# Fitting a minibinder to YhfK

A phenylalanine on a helix of YhfK, a putative bacterial sugar epimerase, offers an aromatic ring in a site rich in glycines and charged side chains. A 63-residue minibinder meets this site with its second and third helices and its tail.

Target sequence: MNISVIGAHGSIARSLTHLLKKQGHEVRGLVRKESQFDDVRSDGAEPVLCDIESVGPEDLDTALAKSDVVVFAAGAGPGSGVERKHSVDRDGAIKSVDSAVRIGADRFLIISSMGADSPPSDDDSFSVYLRAKAAADDAARSAKIASTIIRPGKLTDEEPTGRVRASSSVERGEIPRRDVAAVLADLIDGNKGREQTFELISGTTPIPEALQAS

Starting binder sequence: QTIAEIFDERLAKSGLSDDEVEDIKILQKKAERLAAQSGDSAASNELANLLWYVDEEVNGDDY

Predicted starting complex, target first:
């Protein structure tokens, strides 16, 4: 399949690209800086310069053209202000799912967060962040495309286990970033969870089995 | 690890801008208010999510 990853320089996205290439898929990696191209190429993807914050719909459609799968893995990044939560985490995600619909992609996947189902109403950056994720999730669910929403628990940089707990609702917990990538890769390659929202933590069940049961 | 220890660890990171430091301090006051609502499951969930957000905003990757 032809798979486009938005935010392809992030830790989860780079691990995902490696896995998708091992599965025999063709991967485009959208990144906002040319300085990120070599890393994206080393992961096995074709880099595409596209800043999801500033891009217009015609240029985004061109960047995503002929994709079977679109993955939104971008975020405003550490130390970003409220404005970038709006322009990247919210609006970037909405632009992405709208473009996936326009170009006729088969499915859209997004990395969200636990807590997005009931975000706080306050004005601090945390509350704004969760509301941005909630709005992105709502747009993905409402779009005329098969959309998968992953809500991981606390992300860690520990070694992946290949074992998770995935369901519409799970207890609070942690998960290695590389296991989140492995979940996304299995959902894509297995054509699983096309119209589902998963909460996701480390667990005892192998990823392929955990995703069949959800 | 206490809330104060978590936020002291986050504030000890080098290269934080003035805006980042201010944001972390605002979030610390919110975390302390949520923690004072012990026994409220909604406040406990919000606190846990807030602490995860703080960790990502200090230690997470730039996209």
């Amino acid at each position: 399949m032809n798979i486009s990853v938005i935010g392809a320089h992030g830790s989860i996205a780079r691990s995902l690209t490696h896995l998708l290439k091992k599965q025999g898929h063709e991967v485009r990696g959208l990144v906002r800086k040319e300085s990120q191209f070599d890393d994206v190429r080393s992961d096995g993807a074709e880099p595409v310069l596209c800043d999801i914050e500033s891009v217009g719909p015609e240029d985004l459609d061109t960047a995503l053209a002929k994709s079977d799968v679109v993955v939104f893995a971008a975020g405003a990044g550490p130390g970003s202000g409220v404005e970038r939560k709006h322009s990247v985490d919210r609006d970037g995600a909405i632009k992405s799912v709208d473009s996936a619909v326009r170009i006729g992609a088969d499915r859209f996947l997004i990395i969200s967060s636990m807590g997005a189902d009931s975000p706080p109403s306050d004005d601090d950056s945390f509350s704004v962040y969760l509301r941005a994720k909630a709005a992105a999730d709502d747009a993905a669910r409402s779009a005329k495309i098969a959309s998968t929403i992953i809500r991981p628990g606390k992300l860690t940089d520990e070694e992946p286990t290949g074992r998770v707990r995935a369901s519409s609702s799970v207890e609070r917990g942690e998960i290695p970033r590389r296991d989140v990538a492995a979940v996304l890769a299995d959902l894509i390659d297995g054509n699983k969870g096309r119209e589902q929202t998963f909460e996701l933590i480390s667990g005892t069940t192998p990823i392929p089995e955990a995703l069949q049961a959800s | 690890q206490t809330i104060a220890e978590i936020f002291d660890e986050r504030l000890a990171k080098s290269g934080l801008s003035d805006d980042e430091v201010e944001d972390i301090k605002i979030l610390q006051k919110k975390a302390e208010r949520l923690a004072a609502q012990s026994g409220d499951s909604a406040a406990s969930n919000e606190l846990a999510n807030l602490l995860w957000y703080v960790d990502e905003e200090v230690n997470g990757d730039d996209y």

All structures and binding outcomes here come from computed models of the interface, not from measurements.

## 1. Gly60Tyr

Gly60, in the binder's tail, grazes target Pro78 and Arg177. Does Gly60Tyr bring about stronger predicted binding than the starting design?

Result: No, predicted binding weakens greatly, and the starting design stays. The tyrosine finds no steady partner and the binder shifts. Its Tyr63 gains a hydrogen bond to target Tyr129, but its Glu56 and Glu57 lose their links to target Arg177 and Gly79. There may be too little room for a ring.

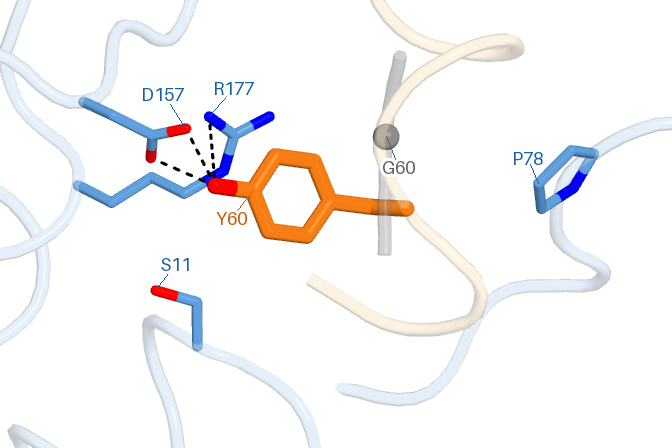
Gly60Tyr near target Pro78 and Arg177, with the old residue gray, the new one orange and target residues blue. Each close-up shows one of several predicted models, with close polar atoms joined by dashes; the description keeps to bonds found in a majority of the models.

## 2. Asn49Asp

Asn49, on binder helix 3, rests against target Phe126 and hydrogen-bonds to Arg172. Can you tell whether Asn49Asp affects predicted binding?

Result: It seems to: modelled binding improves, and the mutation is kept. Aspartate preserves the Phe126 contact and forms a salt bridge with Arg172, so the likely benefit is a complementary charge with little change in shape.

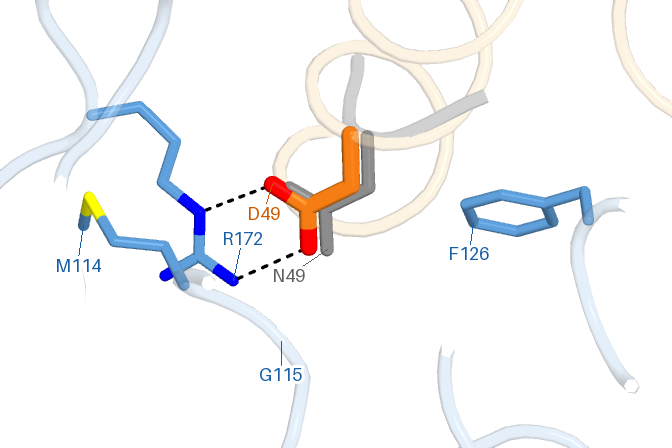
Asn49Asp beside target Phe126 and Arg172.

## 3. Tyr53His + Gly60Ala

Binder Tyr53, on helix 3, nestles among target Lys85, Ser125, Phe126 and Tyr129, hydrogen-bonding to Ser125. Binder Gly60 skims Pro78 and Arg177. Is Tyr53His + Gly60Ala tolerated without loss of predicted affinity?

Result: No, much predicted affinity is lost, and neither mutation is kept. The binder cannot be placed reliably. Histidine may fill the tyrosine's space poorly, but losing glycine's flexibility could also matter.

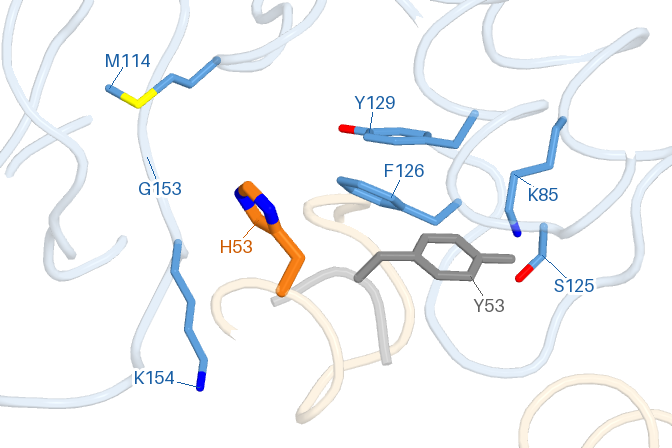
Tyr53His among target Lys85, Ser125, Phe126 and Tyr129.

## 4. Arg10Phe

Arg10, on binder helix 1, only just reaches target Gly79. Does Arg10Phe give stronger predicted binding than the best design so far?

Result: Yes, stronger binding is predicted, and Arg10Phe joins Asn49Asp. The phenylalanine has no lasting target contact. Elsewhere, binder Glu20, Lys30 and Glu46 gain packing, while binder Asp23 and Glu57 lose hydrogen bonds. These mixed changes do not clearly explain the improvement.

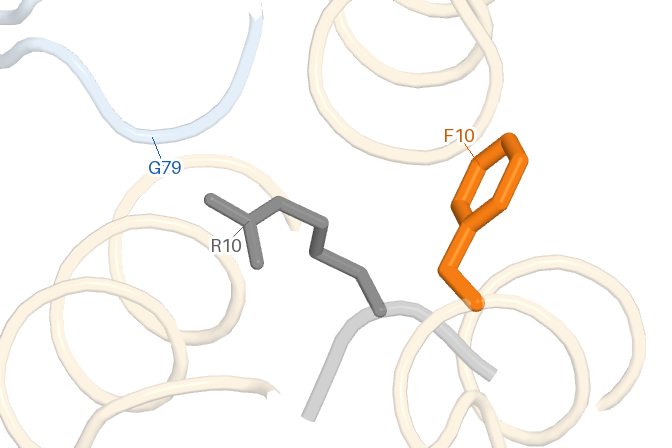
Arg10Phe with target Gly79.

## 5. Trp52Tyr + Gly60Asp

Trp52, on binder helix 3, lies across target Gly153, Lys154, Arg172 and Gly173, while binder Gly60 brushes Pro78. Does Trp52Tyr + Gly60Asp affect modelled binding?

Result: It seems to: predicted binding is far weaker, and the pair is dropped. No dependable arrangement emerges. Tryptophan's broad face may cover the glycine-rich surface better than tyrosine can, though the tail mutation could be responsible instead.

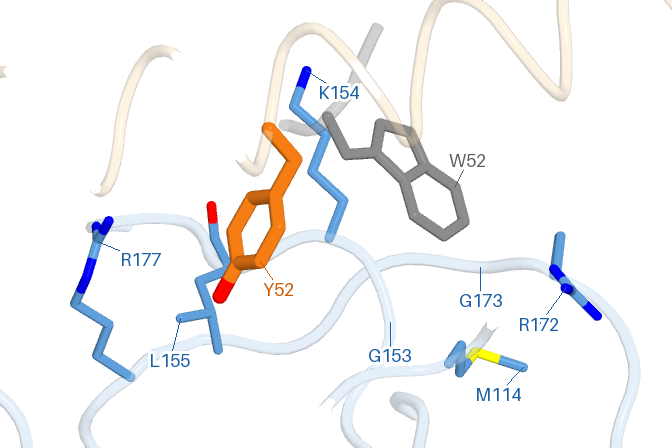
Trp52Tyr laid onto the earlier design's pose, beside target Gly153, Lys154, Arg172 and Gly173.

## 6. Leu50Trp

Leu50, on binder helix 3, leans on target Phe126. Is Leu50Trp tolerated without loss of predicted affinity?

Result: No, computed affinity falls sharply, so leucine stays. The complex is too uncertain to assign new contacts. Both residues are hydrophobic, which suggests a problem of size or shape beside Phe126.

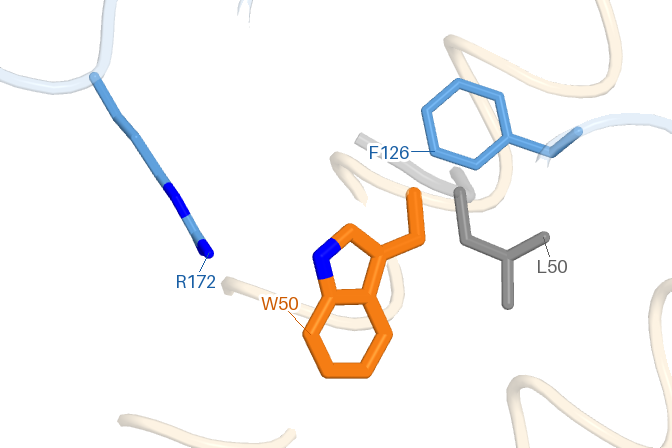
Leu50Trp with target Phe126 and Arg172.

## 7. Glu57Gln

Glu57, on binder helix 3, forms a salt bridge with target Lys85. Does Glu57Gln strengthen predicted binding?

Result: No; predicted binding roughly matches the best design so far, which keeps its glutamate. Glutamine hydrogen-bonds to Lys85, so a neutral polar partner apparently serves about as well as a charged one.

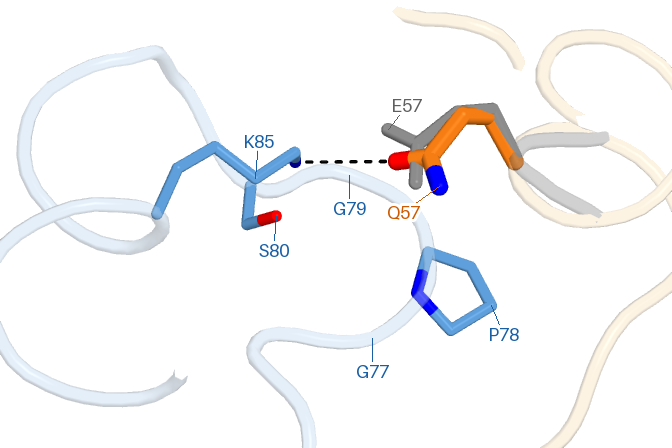
Glu57Gln near target Gly79 and Lys85.

## 8. Lys30Asn

Lys30, on binder helix 2, makes salt bridges with target Asp122 and Asp124 and lies against Phe126. Can you tell whether Lys30Asn changes predicted binding?

Result: It appears to: modelled binding weakens greatly, and lysine stays. Asparagine scarcely reaches Asp124, and binder Glu46 loses its packing against target Pro120 and Phe126. This acidic patch probably needs lysine's positive charge and reach.

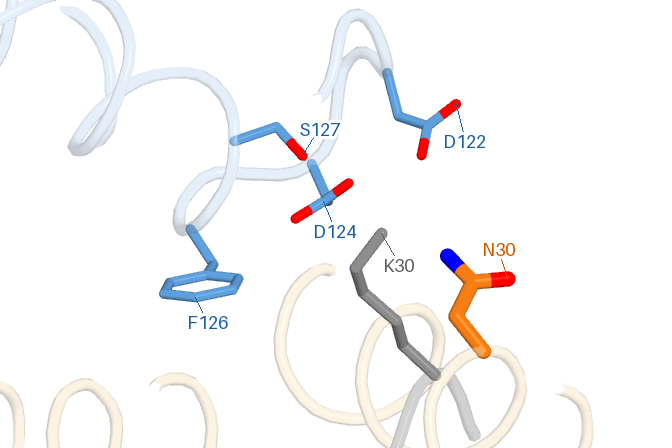
Lys30Asn with target Asp122, Asp124 and Phe126.

## 9. Asp62Val

In the best design so far, Asp62 of the binder's tail forms a salt bridge with target Lys33. Is Asp62Val tolerated without loss of predicted affinity?

Result: No, predicted affinity drops, and aspartate stays. Valine settles against target Gly77 and Pro78, and binder Asp55 gains a salt bridge with Lys154. However, binder Asp61 loses its hydrogen bond to target Ser11, and binder Tyr63 loses some packing. Trading the charge pair for a nonpolar contact may pull the tail out of place.

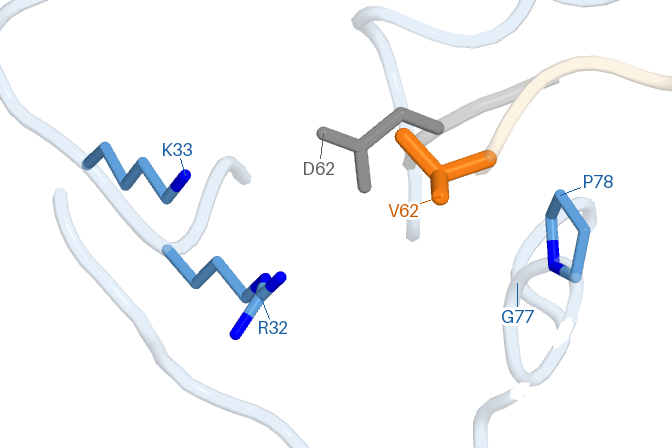
Asp62Val with target Arg32, Lys33, Gly77 and Pro78.

## 10. Leu50Phe + Tyr63Ile

Binder Leu50 touches target Phe126. Tyr63, at the binder's end, lies against target Gly10, Ala74, Gly75 and Gly77, with its backbone hydrogen-bonded to Arg32 and Gln36. Does Leu50Phe + Tyr63Ile bring stronger predicted binding?

Result: No, binding is predicted to be far weaker, and both are discarded. The binder's position is uncertain. Given Leu50Trp, an aromatic ring at position 50 is a plausible cause, but the isoleucine cannot be ruled out.

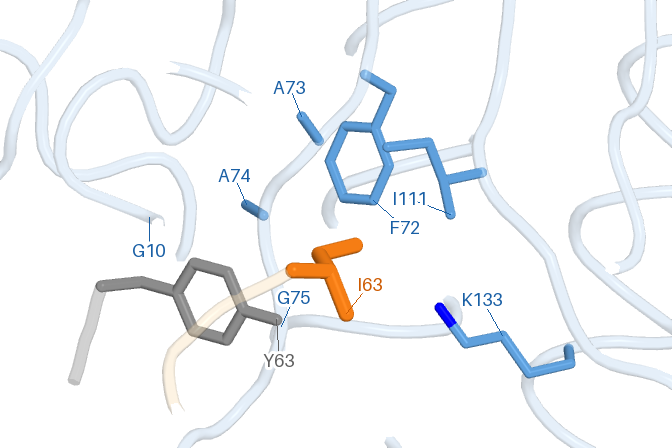
Tyr63Ile laid onto the earlier design's pose, near target Gly10, Ala74 and Gly75.

## 11. Asn45His + Tyr63Ala

Asn45, on binder helix 3, contacts target Arg172, while binder Tyr63 sits against the target's glycine-rich loops. Does Asn45His + Tyr63Ala affect predicted binding?

Result: It doesn't appear to: computed binding is about the same, and the pair is not adopted. Histidine still contacts Arg172, while alanine only skims the loops. Binder Trp52 and Glu57 gain contacts with target Met114 and Gly79, and binder Asp62 loses its salt bridge. The terminal ring may be dispensable, unless the other changes compensate for it.

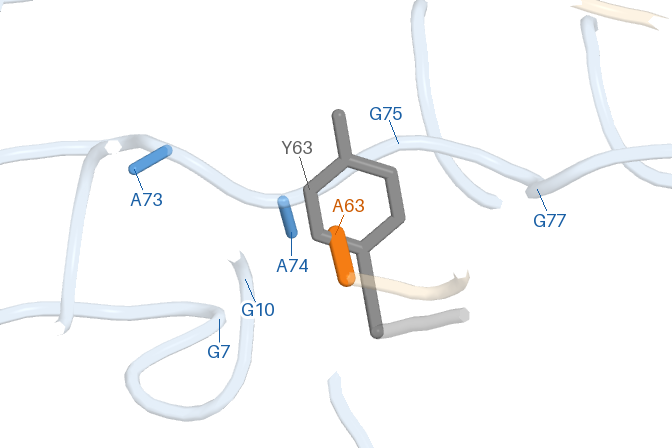
Tyr63Ala with target Gly10, Ala73 and Gly75.

## 12. Leu50Tyr + Trp52Glu

On binder helix 3, Leu50 meets target Phe126, and Trp52 covers the surface around target Gly153 and Gly173. Is Leu50Tyr + Trp52Glu tolerated without loss of predicted affinity?

Result: No, the predicted loss is large, and neither is retained. The model gives no trustworthy placement. Another ring at position 50 may crowd Phe126, and glutamate lacks tryptophan's flat face; either could account for the loss.

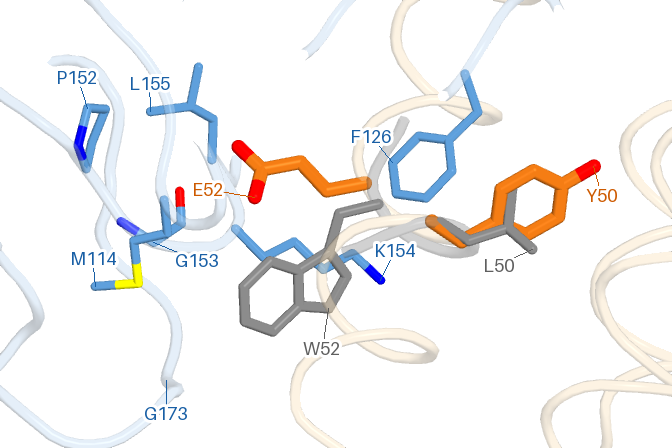
Leu50Tyr + Trp52Glu with target Phe126, Gly153, Lys154 and Gly173.

## 13. Glu20Ser + Leu27Arg

On binder helix 2, Glu20 touches target Gly79 and hydrogen-bonds to its backbone, while Leu27 rests against target Asp124. Does Glu20Ser + Leu27Arg produce stronger predicted binding?

Result: No, modelled binding weakens severely, and the pair is set aside. No reliable complex is available to explain why. Arginine might seem suited to Asp124, but replacing leucine could disturb packing, and serine may be too short to reach Gly79.

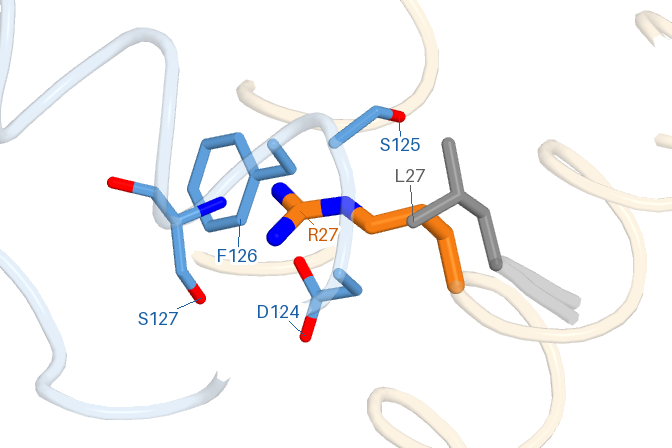
Leu27Arg laid onto the earlier design's pose, near target Asp124, Ser125 and Phe126.

## 14. Ser14Glu + Glu20Gln

Ser14, in a binder loop, has no steady target partner, while binder Glu20 hydrogen-bonds to the backbone of target Gly79. Can you tell whether Ser14Glu + Glu20Gln affects predicted binding?

Result: It seems to: predicted binding improves, and both are carried forward. Glu14 makes no lasting target contact either, and Gln20 stays against Gly79 without the hydrogen bond. The contacts do not explain the gain, and neither mutation can be credited alone.

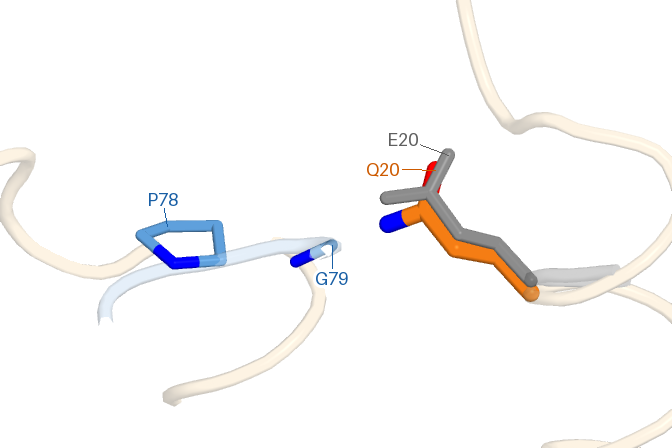
Glu20Gln beside target Pro78 and Gly79.

## 15. Asp49Val + Gly60Ile

Binder Asp49 touches target Phe126 and pairs with Arg172, while binder Gly60 grazes Pro78. Is Asp49Val + Gly60Ile tolerated without loss of predicted affinity?

Result: No, expected affinity falls steeply, and both are rejected. Valine contacts target Met114, Phe126 and Leu130 but gives up the salt bridge, although binder Ser44 now hydrogen-bonds to Arg172. Isoleucine only brushes Pro78, and binder Asp61 lets go of target Ser11. The lost charge pair, a disturbed tail or both may outweigh the added packing.

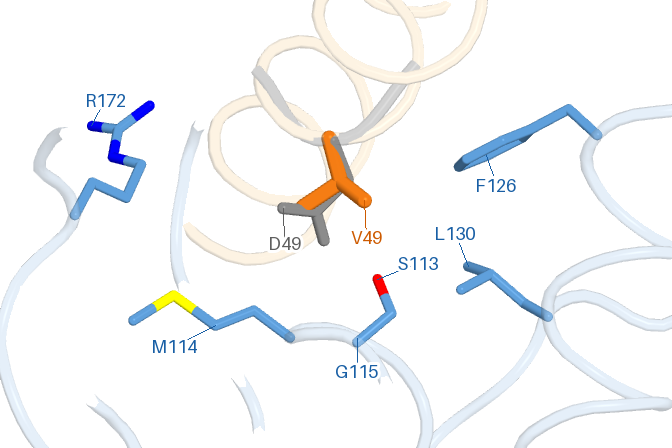
Asp49Val among target Met114, Phe126, Leu130 and Arg172.

## What YhfK wants from a binder

The best design overall is design 14, carrying Arg10Phe + Ser14Glu + Glu20Gln + Asn49Asp. Its interface is modelled with confidence, and it is predicted to bind far better than the start.

Final binder sequence: QTIAEIFDEFLAKEGLSDDQVEDIKILQKKAERLAAQSGDSAASNELADLLWYVDEEVNGDDY

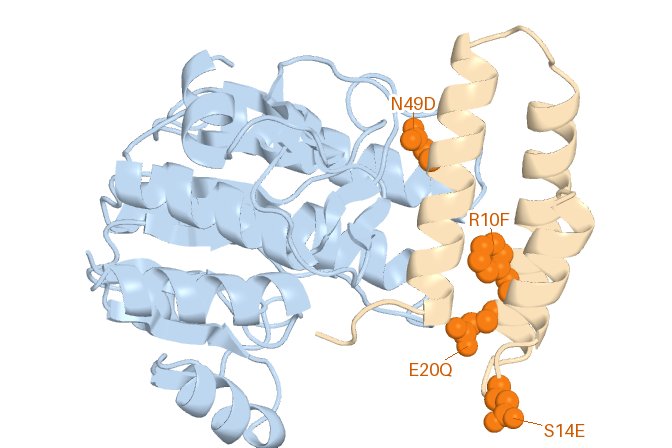
The final complex, with the target pale blue, the binder pale orange and side chains that differ from the start as orange spheres.

The predictions favor an interface built on binder helix 3: a compact leucine at 50 and a tyrosine at 53 against target Phe126, and a broad tryptophan at 52 over target Gly153 and Gly173. Support for positions 52 and 53 comes only from contacts and paired mutations.

They also favor complementary charges, with binder Lys30 facing target Asp122 and Asp124, binder Asp49 facing Arg172, and binder Asp62 near Arg32 and Lys33. Position 57 accepts glutamate or glutamine. Binder Phe10 and the combination of Glu14 and Gln20 are favored for unclear reasons.

The predictions argue against aromatic bulk at 50, a short neutral side chain at 30 and valine at 62. They also favor leaving binder Gly60 alone: every design replacing it fares far worse, although only tyrosine is tried on its own.